The target is a MarR-family DNA-binding transcriptional regulator from Cytophagales.

Target sequence: MEMQLVNEYHRLIKNLHMTDGYIFNYFGQKLAPFDLSVQQYITLRRLSEVYPSSLTAGELKEKMTDVNSDMTRLTDRLVAKNLIVREVDPQNRRRVNLRLTEESYRFVETVAIEFKNFESIVSHLTDDEVRTMNTLLEKIRNR

Starting binder sequence: DRRGSPEFRELARENARFVRRYLEEHGVDFDEEELDELEFDDQDDQEFFTLRLMERNPGVDPDVFYELNYIFSLMRYAMNQV

Computed backbone of the complex, before any changes:
């Protein structure tokens, strides 16, 4: 039993990882009919939050959950799909801004309907369980 | 461009061998060309690769694929260090 309690800390870390994978896959399956990866959708969502304004690649990267992926390839793919455009900043020609088109903004809204009830993935938890989990997860990150 | 370096290419080959063994050990049917073309610093490639694997392998425990996503995240970190 004591050996299993020491392993419970290891098991917690594994469970967080597996739970993240489960949730990630849920979103991936919902996005597949739209030909979007989860990372691509998150990118489009971050741009929709500032639409009709824009973000630089650096600003966009700061808003992403995984900073180890190649942002240049990610944004190149979205440009190739005509979902975002690159615009040179008229006040700084070295600065390139990324923005949704009006058509792609509406497309992102359509896709977001699939996530209107995404909280249902955890709706079998009680309110107290949810609050406790949020508190504990934030405590792990020193929040 | 670090992508052209021998160290980057060698790590990518090591990662491909690891993923192949992992898939084979768990009885996962996979497309050899898709694995050979997989970029280990590219989350989009890895997301679509994993989804295609899950579609091909409905009888395999989904935890196999959740762990694969974790393995890919470690590989992305490692690819960024070379």
């Amino acid at each position: 039993m004591e050996m299993q309690l020491v392993n419970e800390y290891h098991r917690l870390i594994k469970n967080l990882h597996m739970t993240d994978g489960y949730i990630f896959n849920y979103f991936g399956q919902k996005l597949a009919p739209f030909d979007l990866s989860v990372q691509q959708y998150i990118t489009l969502r971050r741009l929709s939050e500032v639409y009709p304004s824009s973000l630089t690649a650096g600003e966009l990267k700061e808003k992403m959950t995984d900073v180890n992926s190649d942002m240049t390839r990610l944004t190149d793919r979205l440009v190739a799909k005509n979902l975002i455009v690159r615009e040179v900043d008229p006040q700084n020609r070295r600065r390139v801004n990324l923005r949704l088109t009006e058509e792609s903004y509406r497309f992102v809204e359509t896709v977001a309907i699939e996530f209107k009830n995404f909280e249902s993935i955890v709706s079998h938890l009680t309110d107290d369980e949810v609050r406790t989990m949020n508190t504990l997860l934030e405590k792990i990150r020193n929040r | 461009d670090r992508r052209g370096s021998p160290e980057f290419r060698e790590l990518a080959r090591e990662n491909a061998r690891f993923v192949r063994r992992y898939l084979e050990e768990h009885g996962v049917d996979f497309d050899e060309e898709e694995l050979d073309e997989l970029e280990f610093d590219d989350q989009d490639d890895q997301e679509f690769f994993t989804l295609r694997l899950m579609e091909r392998n409905p009888g395999v425990d989904p935890d196999v694929f959740y762990e694969l996503n974790y393995i890919f995240s470690l590989m992305r970190y490692a690819m960024n260090q070379v």

Every structure and every judgment of binding here comes from computation rather than experiment.

## Design 1: position 70

Substituting Y to Q at position 70 ranks lower than the parent, the best design so far and at this point the starting binder. In the parent, Y70 of helix 4 rests against the target's H17. With glutamine, the model cannot place the binder reliably, which suggests that the ring helps hold this arrangement.

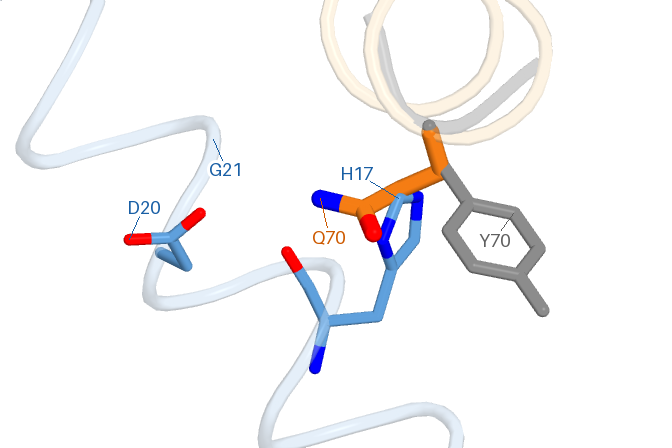
Y to Q at position 70, overlaid on the parent's pose near target H17, D20 and G21, with the old side chain gray, the new one orange and target residues blue. These views use one predicted model apiece and draw its polar contacts as dashes; a bond that most other predictions lack is treated as absent in the text.

## Design 2: position 48

F to S at position 48, in helix 3, is expected to hurt. The parent's phenylalanine lies against target L36 and S37, whereas the variant has no dependable pose. A small, polar serine probably cannot replace that nonpolar surface.

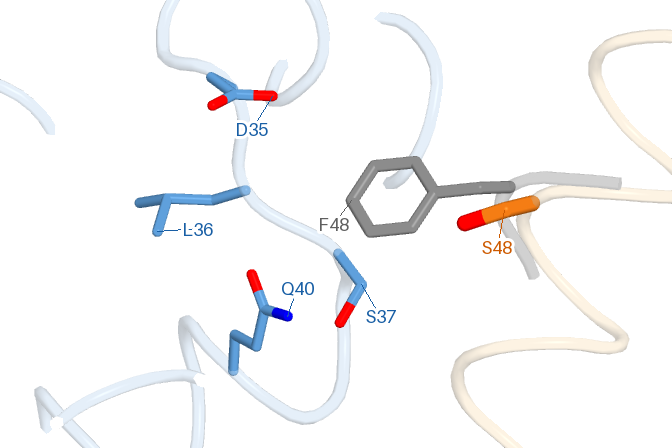
F to S at position 48, near target D35, L36, S37 and Q40.

## Design 3: positions 41 and 42

D to N at position 41 and D to E at position 42 leave the ranking essentially unchanged. These loop residues give up their salt bridges, D41 to target R73 and D42 to R73 and R77, although E42 leans on R73. Neutralizing position 41 removes a like-charge pairing with target D70, but E42 introduces another. The contacts do not show why the losses cost so little.

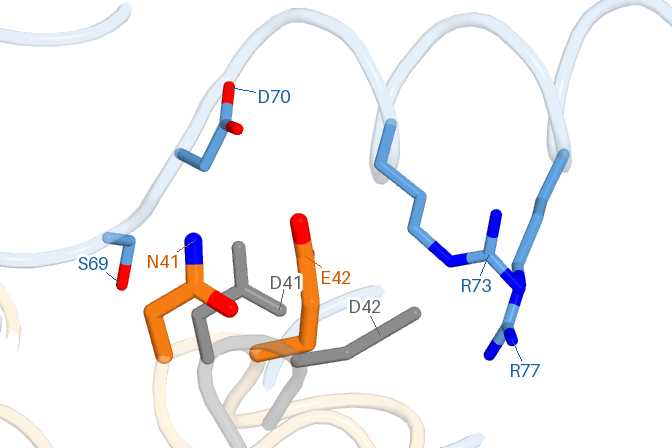
D to N at position 41 and D to E at position 42, near target D70, R73 and R77.

## Design 4: positions 43 and 77

With Q to R at position 43 and Y to T at position 77, the design scores level with the parent. In helix 3, R43 trades hydrogen bonds to target Q39 and S69 for salt bridges to D20 and D66. Binder E47 meanwhile loses contact with target F24 and the Q39 backbone, so gains and losses may cancel. Either residue at position 77 only grazes target N68.

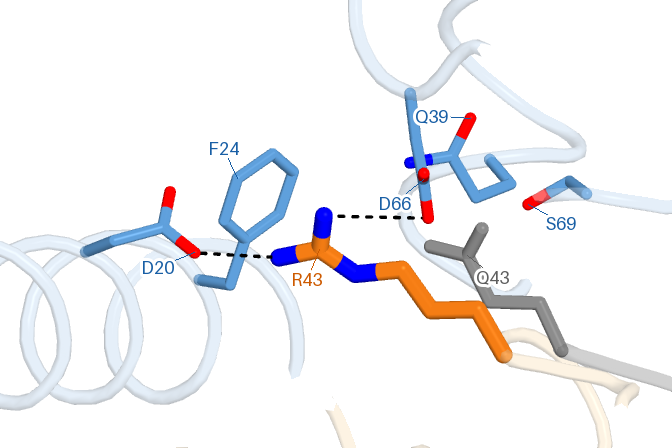
Q to R at position 43, near target D20, F24, Q39 and D66.

## Design 5: position 3

R to E at position 3 underperforms in silico. The parent's loop residue R3 sits near target R73, so reversing its charge might seem attractive, yet the variant's placement becomes uncertain. The contacts do not explain this result.

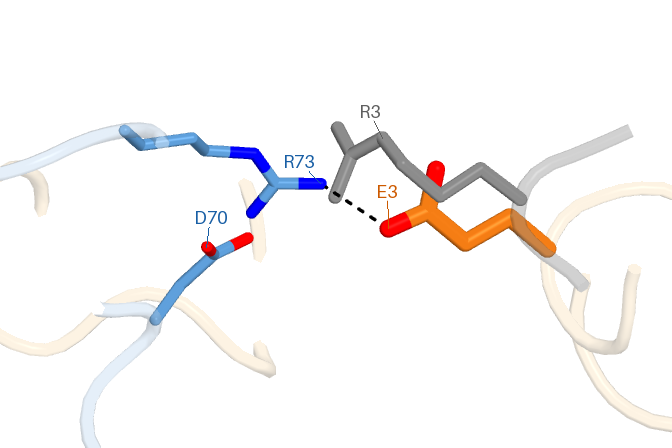
R to E at position 3, near target D70 and R73.

## Design 6: positions 70 and 76

Combining Y to T at position 70 with R to K at position 76 makes no clear difference to the ranking. Helix 4 loses both its packing on target H17 and its salt bridge to target D66, and neither new residue finds a stable partner. The binder adopts another pose, so the tie says little about the value of the original contacts.

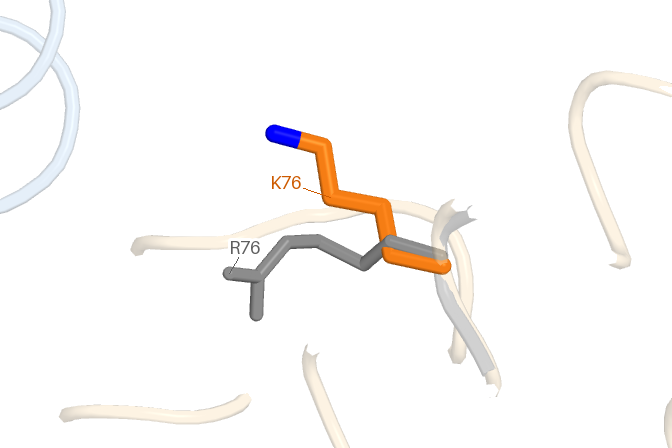
R to K at position 76, with the parent overlaid on the new pose and no target residue close enough to show.

## Design 7: positions 3, 67 and 70

R to M at position 3, E to A at position 67 and Y to D at position 70 together rank alongside the parent. M3 and A67 make no lasting contact, whereas E67 paired with target K14 and touched M18. The new aspartate leaves target H17 and approaches the like-charged target D70. Again the pose differs, obscuring individual effects.

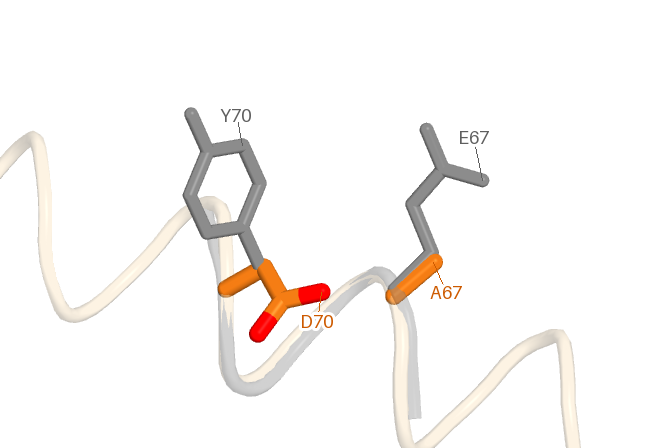
E to A at position 67 and Y to D at position 70, with the parent overlaid on the new pose and no target residue close enough to show.

## Design 8: positions 44, 70 and 77

A design carrying D to Q at position 44, Y to T at position 70 and Y to M at position 77 is less likely to bind, by the model. No reliable pose emerges. The parent's D44, in helix 3, hydrogen-bonds to target S37 and Q40 and forms a salt bridge with R77. Losing its charge is a plausible cause, but Y70's contact with target H17 and the ring at position 77 are removed too.

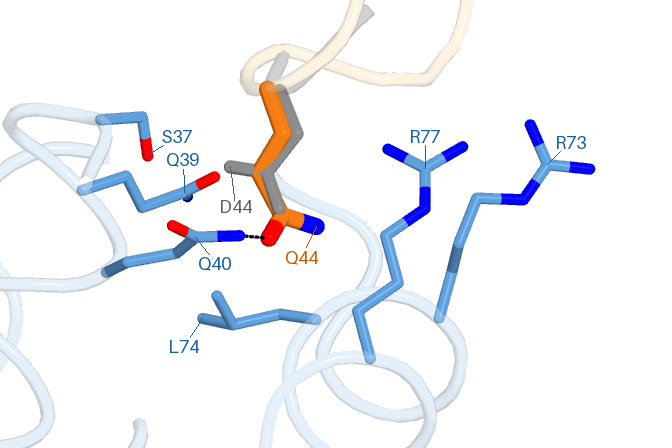
D to Q at position 44, near target S37, Q40 and R77.

## Design 9: position 45

D to Q at position 45 scores above the parent and is carried forward. Both side chains at this helix 3 position merely brush target R77. Elsewhere, binder D42 settles against target R73, while binder Q43 leaves target D66. Removing a charge from this acidic stretch may ease repulsion within the binder, although the contacts offer no direct explanation.

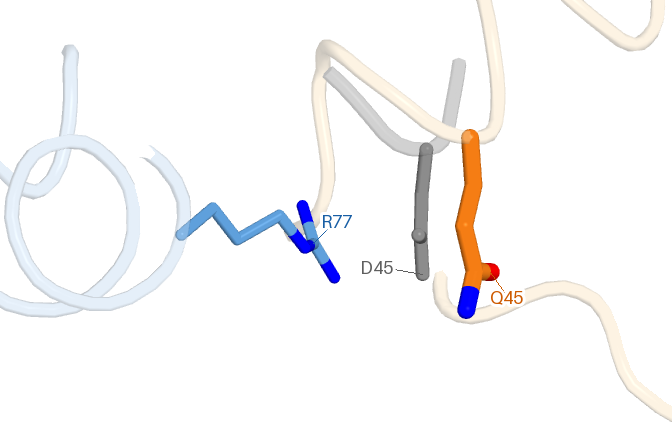
D to Q at position 45, near target R77.

## Design 10: positions 50 and 51

Together, T to I at position 50 and L to V at position 51 are expected to help, and both are kept. I50 just reaches target N25, where threonine had no regular partner, and V51 retains the contact with G28. Binder F48 gains packing on target D35, and binder M54 on Q29. Glycine has no side chain, so the shorter valine may let helix 3 sit closer, though neither substitution is tested alone.

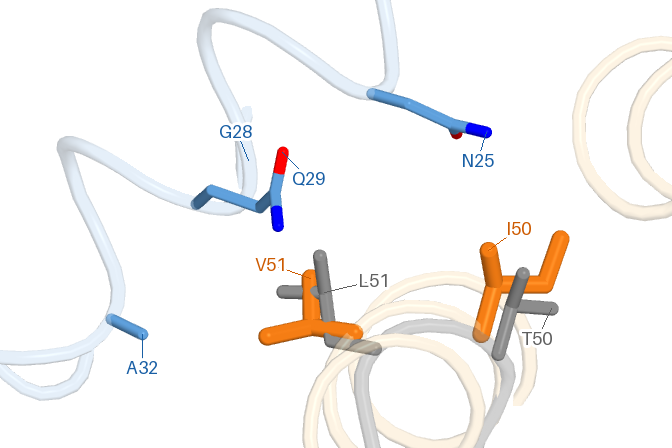
T to I at position 50 and L to V at position 51, near target N25, G28 and Q29.

## Design 11: position 48

F to Q at position 48 scores below the new parent. Phenylalanine covers target D35, L36 and S37, while glutamine reaches only S37. The binder's hydrogen bonds from D44 to target Q39 and from N69 to N25 also disappear, and new loop contacts with target D70 and R73 apparently do not compensate. As with serine, a polar side chain seems a poor replacement for the ring.

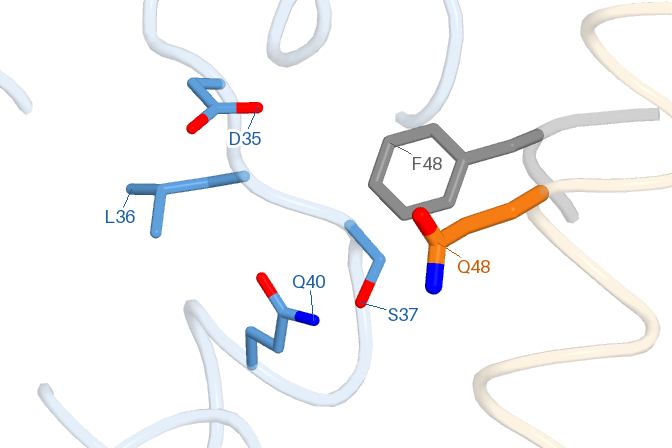
F to Q at position 48, near target D35, L36 and S37.

## Design 12: positions 13, 47 and 66

With R to E at position 13, E to Q at position 47 and Y to E at position 66, the design outperforms the parent in silico and replaces it. Position 13, in helix 1, stays clear of the target. In helix 3, Q47 keeps its packing on target F24, S37 and V38 and its hydrogen bond to the V38 backbone, adds G28, and loses the bond to the Q39 backbone. In helix 4, E66 still touches target M18, G21 and Y22, but not N25.

A neutral amide may be easier than a carboxylate to bury among the uncharged residues around position 47. The credit, however, belongs to the combination.

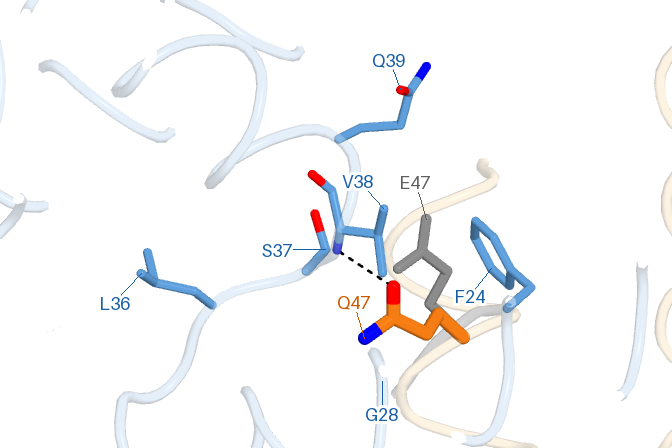
E to Q at position 47, near target F24, G28, S37, V38 and Q39.

## Design 13: positions 4, 26 and 63

G to D at position 4, H to N at position 26 and D to E at position 63 have no appreciable effect on the ranking, so the parent stays. Loop position 4 and helix 1 position 26 never settle against the target. In helix 4, either acid at position 63 touches target M18.

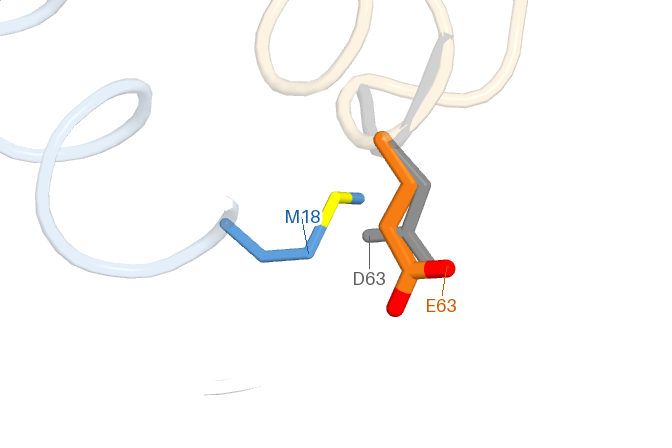
D to E at position 63, near target M18.

## Design 14: positions 42 and 66

D to G at position 42 with E to K at position 66 ranks lower. Glycine gives up the salt bridges to target R73 and R77, and binder D44 and Q47 lose their hold on target S37, although binder E39 now pairs with R77. K66 touches the same residues as E66. The loop's losses are the more visible explanation, but the charge reversal may also contribute.

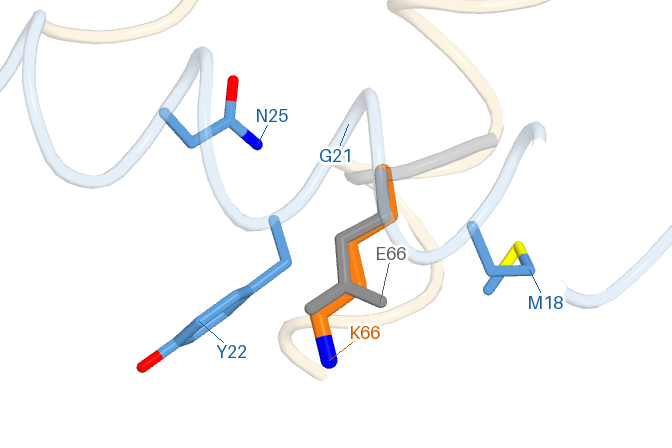
E to K at position 66, near target M18, G21 and Y22.

## Design 15: positions 50 and 54

The model expects I to N at position 50, paired with M to F at position 54, to hurt. N50, like isoleucine, only skims target N25. F54 keeps methionine's contact with target Q29 but loses N25, and binder E66 slips off target M18. A rigid ring may fit this part of helix 3 less well than a flexible chain, though the effect of N50 cannot be separated.

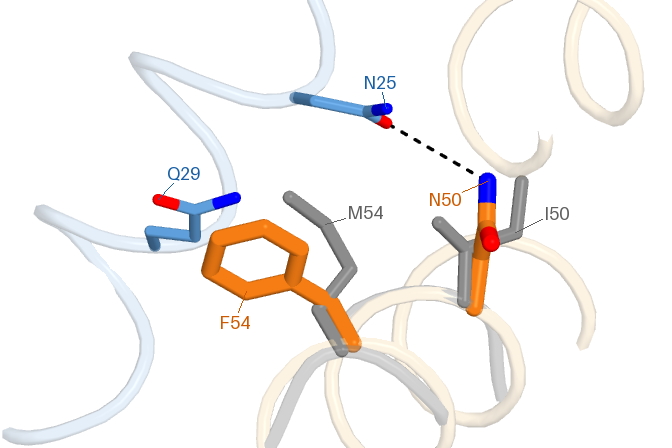
I to N at position 50 and M to F at position 54, near target N25 and Q29.

## Design 16: positions 51 and 66

Restoring the starting residues, V to L at position 51 and E to Y at position 66, underperforms in silico. L51 touches target G28 and Q29 as valine does, and Y66 regains N25. However, binder Q47, F48 and M54 lose packing on target G28, D35 and Q29, respectively. The contacts lost by F48 and M54 are those gained in design 10, consistent with leucine holding helix 3 farther away.

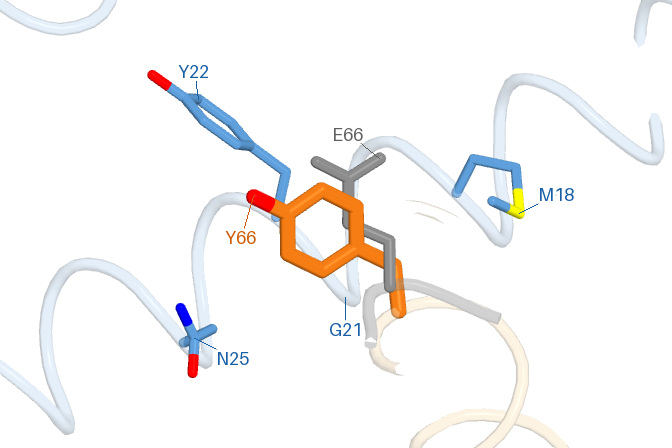
E to Y at position 66, near target M18, G21, Y22 and N25.

## Design 17: position 63

On its own, D to E at position 63 ties with the parent. The charge and the contact with target M18 both persist, so the extra methylene appears to matter little.

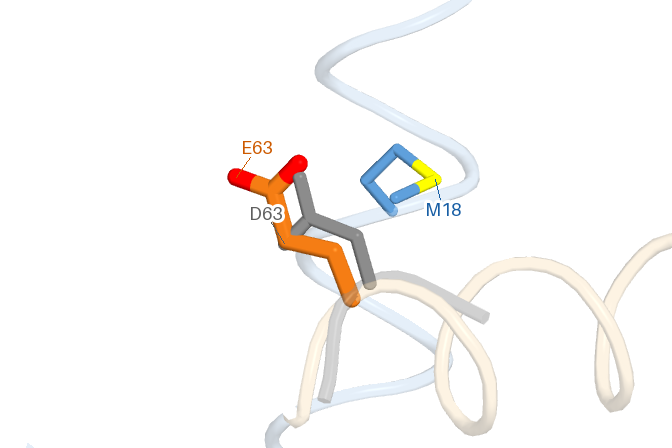
D to E at position 63, near target M18.

## Design 18: position 48

Applied to the current parent, F to Q at position 48 makes binding less likely, by the model. Glutamine again keeps target S37 but loses D35 and L36. Binder Q47 gains a hydrogen bond to the target's F24 backbone but leaves G28, and binder D44 no longer packs against target S37. The preference for phenylalanine thus holds across different parents.

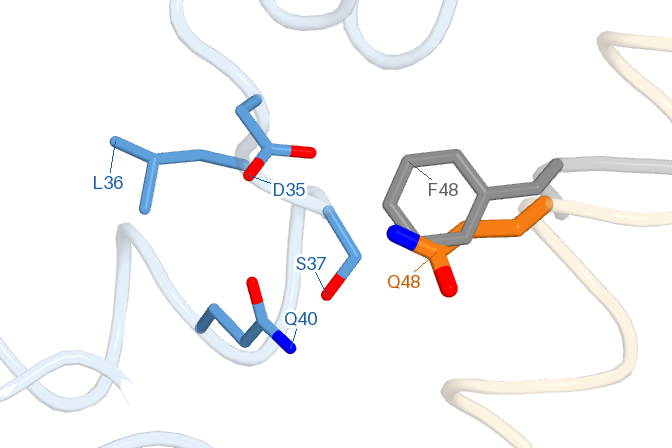
F to Q at position 48, near target D35, L36 and S37.

## What the predictions favor

Design 12 is the best overall, ranking far above the starting binder with a confidently modelled interface. It carries R to E at position 13, D to Q at 45, E to Q at 47, T to I at 50, L to V at 51 and Y to E at 66.

Final binder sequence: DRRGSPEFRELAEENARFVRRYLEEHGVDFDEEELDELEFDDQDQQQFFIVRLMERNPGVDPDVFEELNYIFSLMRYAMNQV

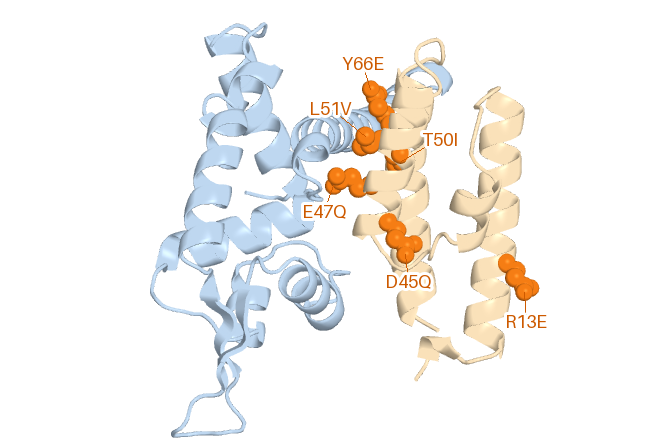
The final complex, with the target pale blue, the binder pale orange and the substituted side chains as orange spheres.

The predictions favor a closely seated helix 3, with phenylalanine at position 48 against target D35, L36 and S37. Glutamine at 45 is preferred to aspartate. Support for Q47 near target F24 and V38, nonpolar I50, compact V51 over G28 and flexible M54 beside N25 and Q29 comes only from combined substitutions.

Acidic binder residues at 39, 41, 42 and 44 meet target R73 and R77, although 41 and 42 tolerate some change. On helix 4, either acid serves at 63 against target M18, while E66 lies along M18, G21 and Y22, E67 pairs with K14, and Y70 rests on H17.

By the model, the clearest things to avoid are serine or glutamine at 48, glutamine at 70 and glutamate at 3. Combinations that strip the charge from 44, put glycine at 42 with lysine at 66, or enlarge 51 or 54 also rank lower.